# Designing a nanobody against a CopG domain protein

The target is a ribbon-helix-helix CopG domain-containing protein from Lachnospiraceae. Its binding site is mostly helical, with neighbouring loops and a little strand.

Target sequence: MKATSFRINRTLKEMEEEIIKRNDVTKASIHRKAIRNFYEDSDHKIMDKFLIKEKKSPNYVERKEKESVYLSEEMEKMLQEIAGENNCNISTVFFYALTIYVTREYSHL

Starting nanobody: QVQLVESGGGLVQAGGSLRLSCAASGFTFSSNVMAWYRQAPGKEREWVAAINSSGSHAKYADSVKGRFTISRDNAKNTVYLQMNSLKPEDTAVYYCYVLLYGEYWGQGTQVTVSA

Co-folded model of the target and the binder:
């Protein structure tokens, strides 16, 4: 296990916090499921908006909030593989994977 | 197609009030957090307020606490920003926002607060 932090969206953080509270789950379990689900789902394609690096672009997806993450060696390798496939860093992969998982879970509250 | 359309911006004197509206379509509005952001000229967009899906909990940036109120009407698929005690530093383009499987922004509505 390795402690690190990634940047995520403020709205995503609010959704995540409500899921934790209402479903009585941990942040760590959300991260693990988000990464594993995205890795095990086919294609590993990240939407172009999330790959934009220019912060002034109107299509740049904002990620200013720090999210503390405990990464297992397995989780880190999953993120690295997807990052290589998309020519991006692991922080972008994490943010995208978490976005997909959390927005879906939130819609079912 | 996700669409967010803001309205209610304008010119107002300091100390005045405005109410912004955002009409939403193309997604399940009542199942999502809605937010307002703003962008002053030459600055990055900044978060202003967010409201949970039911409308029971709202959060605010420190710079607007006590002056702005976010609310929603899930029957009308509309989110609001009531802005009171406006200051010149509130001058910005205000954007409605939702995070789904991607980030979605409205076109923005200009708010200008004169001294």
């Amino acid at each position: 296990m390795k402690a690190t932090s990634f940047r995520i969206n403020r709205t995503l953080k609010e959704m995540e916090e409500e899921i934790i509270k209402r479903n009585d789950v941990t942040k760590a379990s959300i991260h693990r499921k988000a990464i594993r689900n995205f890795y095990e789902d086919s294609d590993h394609k990240i939407m172009d908006k999330f790959l934009i690096k220019e912060k002034k672009s109107p299509n740049y997806v904002e990620r200013k909030e720090k999210e503390s993450v405990y990464l297992s060696e397995e989780m880190e390798k999953m993120l690295q593989e997807i990052a290589g496939e998309n020519n991006c860093n692991i922080s972008t992969v994490f943010f995208y994977a978490l976005t997909i998982y959390v927005t879906r879970e939130y819609s079912h509250l | 197609q996700v669409q967010l359309v803001e309205s209610g911006g304008g010119l107002v004197q300091a100390g005045g009030s405005l109410r912004l509206s955002c009409a939403a379509s193309g997604f399940t509005f009542s199942s999502n957090v809605m937010a307002w952001y703003r962008q002053a000229p030459g600055k990055e967009r900044e978060w202003v307020a967010a409201i949970n899906s039911s409308g029971s909990h709202a959060k605010y940036a420190d710079s607007v606490k006590g002056r702005f109120t976010i609310s929603r009407d899930n029957a009308k698929n509309t989110v609001y920003l009531q802005m009171n005690s406006l200051k010149p530093e509130d001058t910005a383009v205000y954007y409605c926002y939702v995070l789904l499987y991607g980030e979605y922004w409205g076109q923005g509505t200009q708010v200008t607060v004169s001294a």

Numbering runs sequentially along each chain, not by an antibody scheme. Changes always refer to the binder. All structures and binding outcomes are computational estimates, and none has been measured.

At the start, the binder's CDR1 and CDR2 meet target residues including T11, E14, M15 and Y106. CDR3 spans target N9, the K49 and V61 region, and the helix carrying T99 and T103.

## Trial 1

Q: Is G102T predicted to bind better, worse or about the same?

A: Far better. In CDR3, glycine only grazes target F50, whereas threonine rests against both M47 and F50. Binder L99 also gains contact with target T11, and binder Y101 with target M47. Threonine probably covers a hydrophobic patch while steadying the loop. This becomes the best design so far.

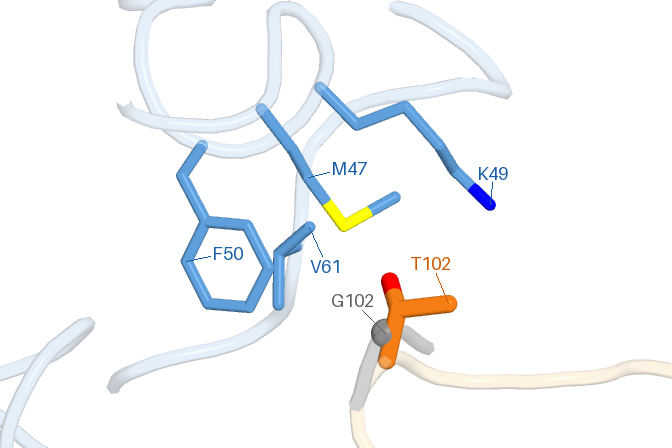
G102T beside target M47, K49, F50 and V61, with the old side chain gray, the new one orange and target residues blue. Each close-up shows one of several predicted models, with close polar atoms joined by dashes; the text counts only contacts that most of the models share.

## Trial 2

Q: What is the predicted verdict on Y97N/T102D: a help, a hindrance or neither?

A: A large hindrance, with no reliable pose. In CDR3, Y97 had hydrogen-bonded to target N9 and touched T11, while T102 lay against target M47 and F50. Losing the aromatic ring or placing a charge by that hydrophobic pair could each be responsible. Both changes are dropped.

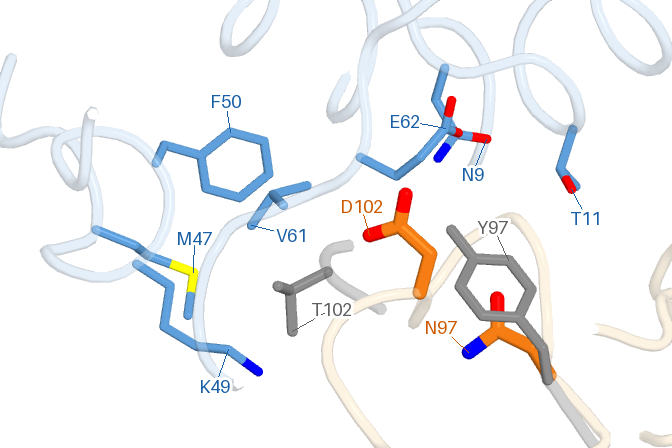
Y97N/T102D laid onto the earlier pose, near target N9, T11, M47 and F50.

## Trial 3

Q: Does T102S/E103M leave predicted affinity intact?

A: No, it drops sharply, and the model cannot place the binder confidently. Serine removes the methyl group from a residue touching target M47 and F50. Methionine replaces a CDR3 glutamate that lay against target V61 and made a backbone hydrogen bond to K49. This trial cannot divide the blame, and neither change stays.

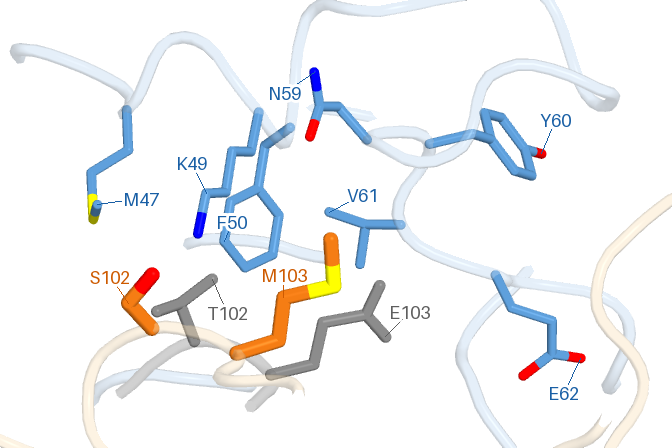
T102S/E103M near target M47, K49, F50, V61 and E62.

## Trial 4

Q: Does T102S alone leave modelled binding intact?

A: No, it impairs binding. Serine keeps target M47 but loses F50, and binder Y101 trades target M47 for I100. Since serine retains the hydroxyl, threonine's methyl branch seems to matter. The milder loss here suggests that E103M added harm in trial 3. T102 stays.

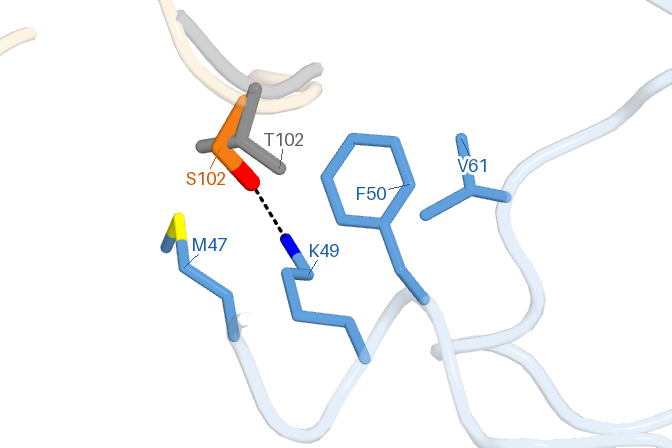
T102S beside target M47, K49, F50 and V61.

## Trial 5

Q: Does N52M/Y101Q rate as better, worse or a tie in predicted binding?

A: A tie. In CDR2, methionine lies against target E18, which asparagine only brushed. In CDR3, glutamine gives up tyrosine's contact with target M47, but touches I100 and hydrogen-bonds to T103. Binder Y37 gains a hydrogen bond to target T11, while binder K59 loses its salt bridge to target E17 and binder L99 loses target N9 and T11. Gains and losses may cancel. The best design so far stands.

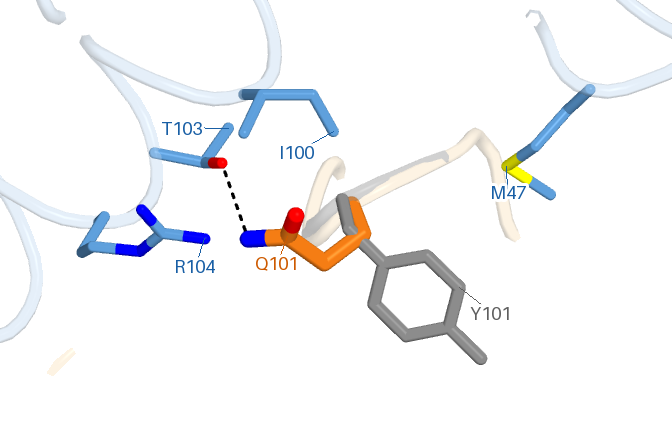
Y101Q among target M47, I100, T103 and R104.

## Trial 6

Q: Is K59T expected to help binding, hinder it or do neither?

A: It hinders it greatly. This CDR2 lysine forms salt bridges with target E14 and E17. Threonine, short and neutral, can replace neither. The pose shifts, so T59 instead touches target E18 and hydrogen-bonds to Y106, while framework Y37 and R45 lose their hydrogen bonds to target E62 and K64. The new contacts apparently do not compensate, and K59 stays.

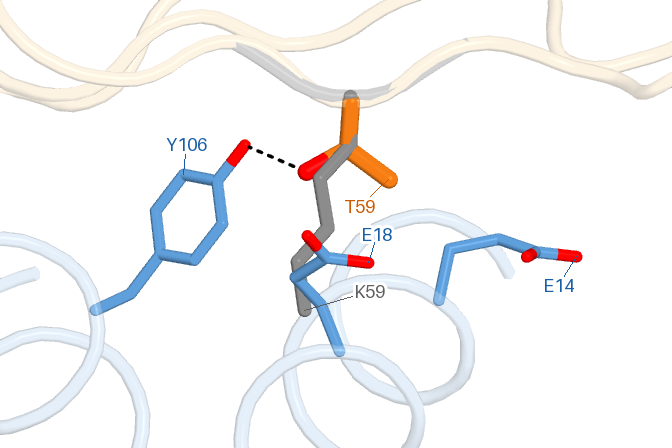
K59T near target E14, E18 and Y106, with the old binder laid onto the new pose.

## Trial 7

Q: Is computed affinity preserved with S53T?

A: No, it falls steeply. In CDR2, serine sits against target Y106 and makes a backbone hydrogen bond to it. Threonine keeps the contact but loses the bond. Farther away, binder Y101 loses target M47 and binder T102 loses target F50. The added branch may disturb a close fit. S53 stays.

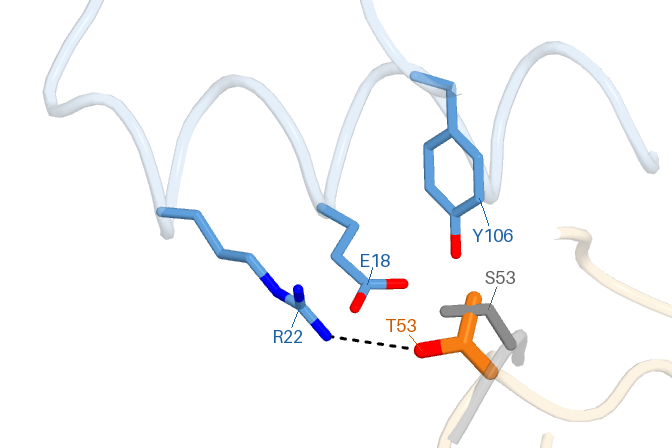
S53T beside target E18, R22 and Y106.

## Trial 8

Q: Does predicted binding hold up under S53K/E103I?

A: No, it is badly impaired. Lysine keeps serine's interactions with target Y106 and also reaches L109. Isoleucine keeps glutamate's contacts with target K49 and V61. The losses lie elsewhere: binder R45, L99 and T102 part from target K64, N9 and F50, respectively. The local contacts do not explain the result, and both changes are discarded.

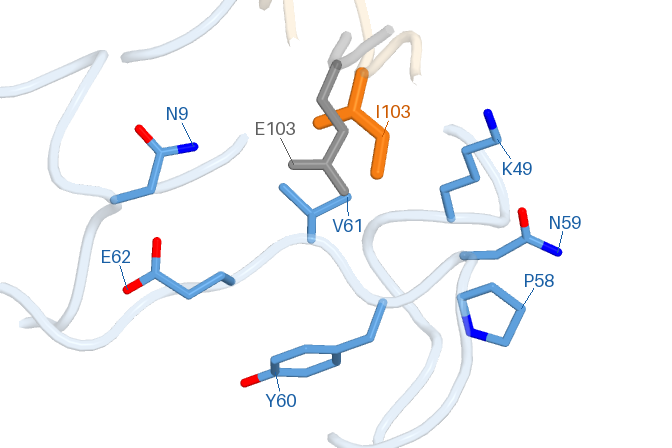
E103I near target N9, K49, V61 and E62.

## Trial 9

Q: Better, worse or tied: what is the prediction for V33D/T102N?

A: Far worse, with no dependable pose. V33 in CDR1 had nestled against target T11, M15 and Y106, where aspartate would probably bury a charge. Asparagine also offers target M47 and F50 a more polar partner than threonine. Either could be the cause, and neither is kept.

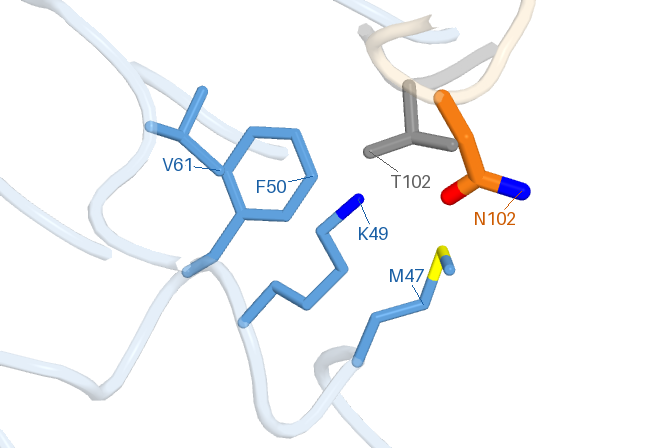
T102N laid onto the earlier pose, beside target M47, K49, F50 and V61.

## Trial 10

Q: What does the model make of V33F: help, hindrance or neither?

A: A major hindrance, again without a convincing pose. Phenylalanine is hydrophobic like valine but much larger, so the space between target T11, M15 and Y106 probably cannot hold it. V33 stays.

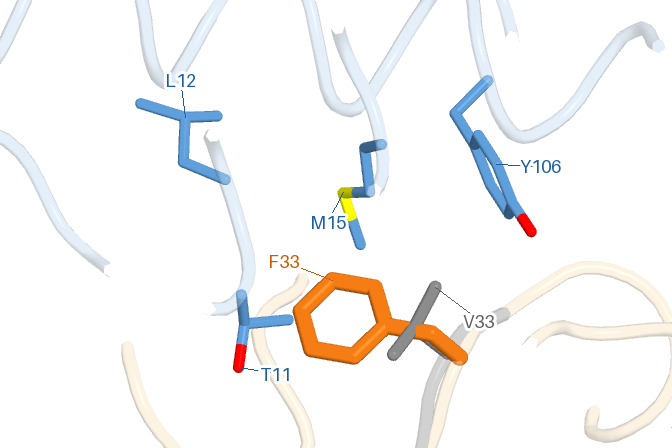
V33F laid onto the earlier pose, among target T11, L12, M15 and Y106.

## Trial 11

Q: Does E103V maintain the expected affinity?

A: No, it drops a long way. Valine keeps the backbone hydrogen bond to target K49 and the contact with V61. Binder Y101 gains target I100, but binder R45 loses target K64 and binder L99 loses target N9 and T11. Methionine, isoleucine and valine have all appeared here in much poorer designs. Glutamate's charge may suit the nearby target K49, though no salt bridge is seen. E103 stays.

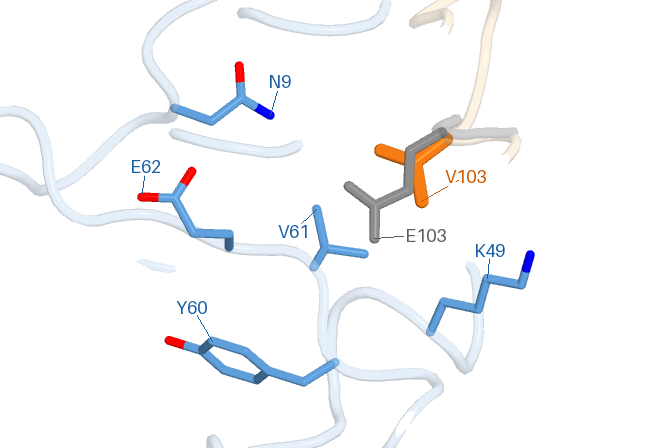
E103V near target N9, K49, Y60, V61 and E62.

## Trial 12

Q: Does T102P leave computed binding intact?

A: No, it weakens it. Proline touches target M47 but not F50. Binder Y101 gains target Y96 and I100, but the backbone hydrogen bonds from binder L100 to target T103 and from binder E103 to target K49 disappear. Proline's rigid ring plausibly reshapes the loop. T102 stays.

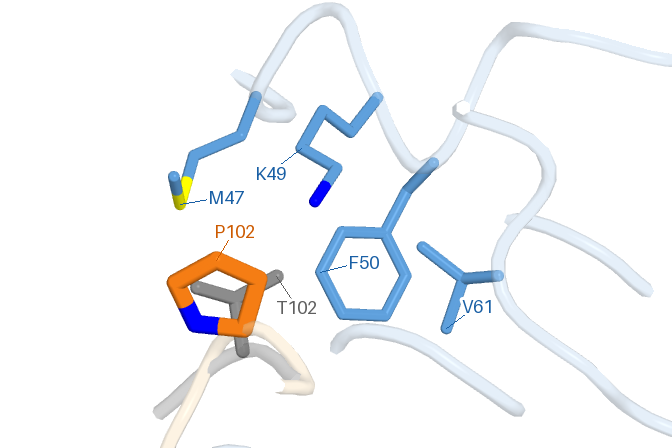
T102P beside target M47, K49, F50 and V61.

## Trial 13

Q: Should K59H be tagged better, worse or a tie for predicted binding?

A: Far worse. Histidine touches and hydrogen-bonds to target E14, but both salt bridges, to E14 and E17, are gone. Shorter than lysine and mostly neutral, it seems a poor match for this acidic patch. K59 stays.

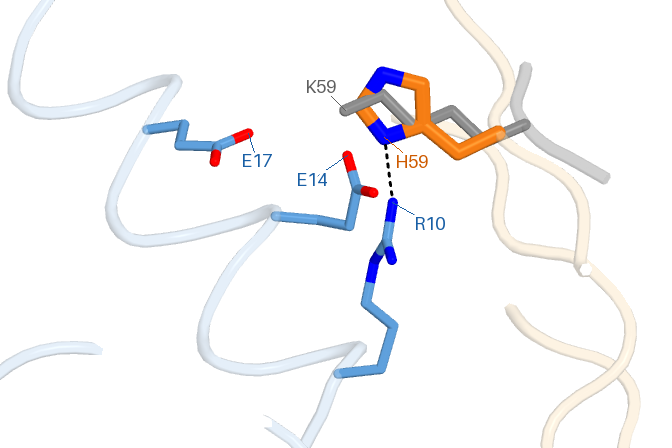
K59H near target R10, E14 and E17.

## Trial 14

Q: Is L100T a predicted help, a hindrance or neither?

A: A help. Both residues at this CDR3 position make a backbone hydrogen bond to target T103, and the only difference in contacts is that binder T102 loses target F50. That does not explain the gain, though a smaller, polar side chain may suit a spot where leucine was not packing against the target. With L100T added, this is the best design so far.

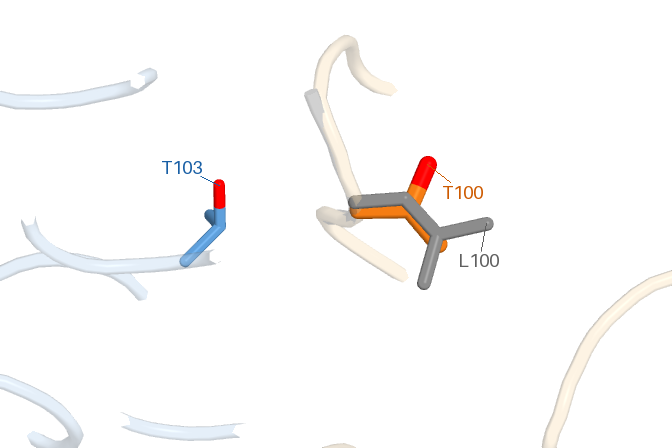
L100T beside target T103.

## Trial 15

Q: Does modelled affinity stay intact with S31I/K59R?

A: No, it drops. In CDR1, isoleucine touches target S107 as serine did. Arginine keeps the salt bridges to target E14 and E17 but comes close to the positive target R10. Binder S53 gains a hydrogen bond to target Y106, and binder T102 regains target F50. Charge repulsion or the bulkier isoleucine could explain the loss. Neither change is carried forward from here.

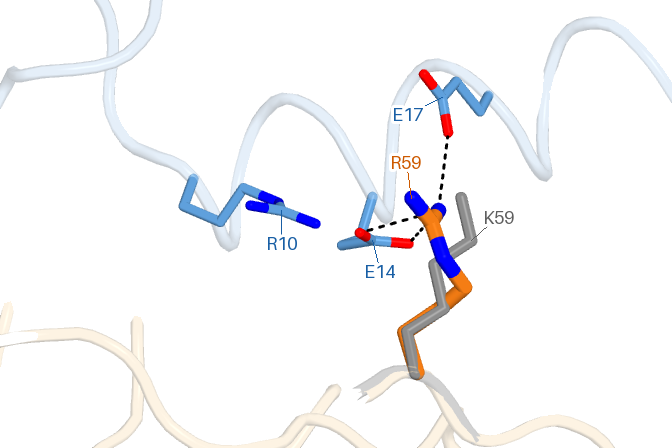
K59R near target R10, E14 and E17.

## Trial 16

Q: Does K59R/L99F leave predicted binding intact?

A: Yes, and it improves it greatly. In CDR3, phenylalanine keeps leucine's contacts with target N9, T11, L12 and T99, gives up T103, and adds V61 and F95. Arginine touches target E14 without either salt bridge. Binder S53 gains a hydrogen bond to target Y106 and binder Y101 touches target T103, while binder R45 and T100 lose their backbone hydrogen bonds. Fuller filling of a largely hydrophobic pocket is a plausible reason, but neither change is tested alone. Both are kept.

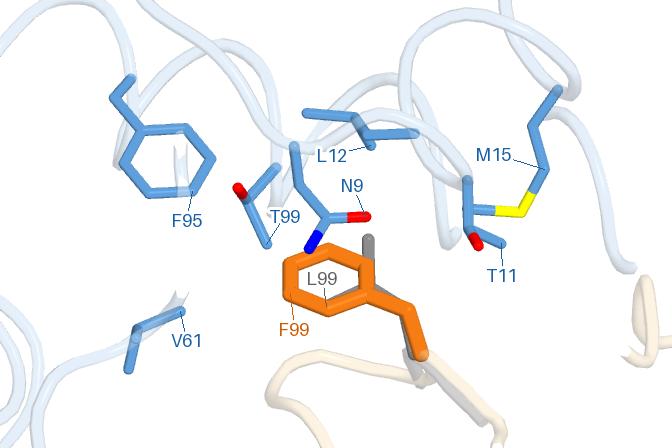
L99F among target N9, T11, L12, M15, V61, F95 and T99.

## What this target wants

The best design overall carries K59R/L99F/L100T/G102T. It has a confidently modelled interface and is predicted to bind far better than the start.

Final nanobody: QVQLVESGGGLVQAGGSLRLSCAASGFTFSSNVMAWYRQAPGKEREWVAAINSSGSHARYADSVKGRFTISRDNAKNTVYLQMNSLKPEDTAVYYCYVFTYTEYWGQGTQVTVSA

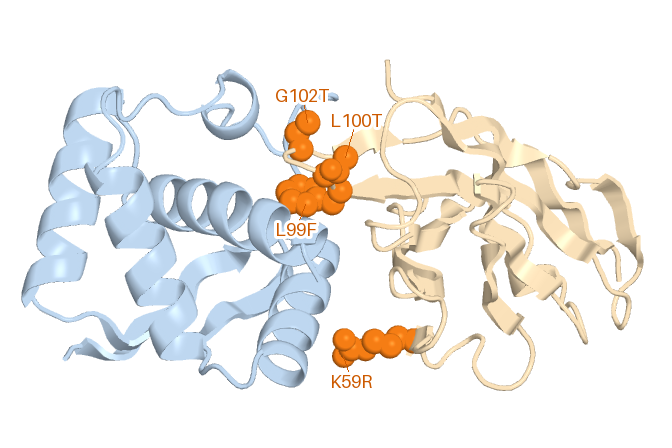
The whole final complex, with the target pale blue, the binder pale orange and side chains that differ from the start as orange spheres.

In CDR3, the predictions favor threonine at 102 against target M47 and F50, threonine over leucine at 100, and glutamate at 103 beside target V61. Phenylalanine at 99 reaches target L12, V61 and F95, though its support comes only alongside R59. Y97 supplies a hydrogen bond to target N9.

In the other loops, they favor compact, hydrophobic V33 against target T11, M15 and Y106, and small S53 against target Y106. Position 59 appears to need a long, positive side chain near target E14, even though the final model has no salt bridge there. Binder positions 52 and 101 tolerate at least one joint replacement.

The predictions argue against a bulky ring at 33, branching at 53, shorter neutral residues at 59, serine or proline at 102, and hydrophobic replacements at 103.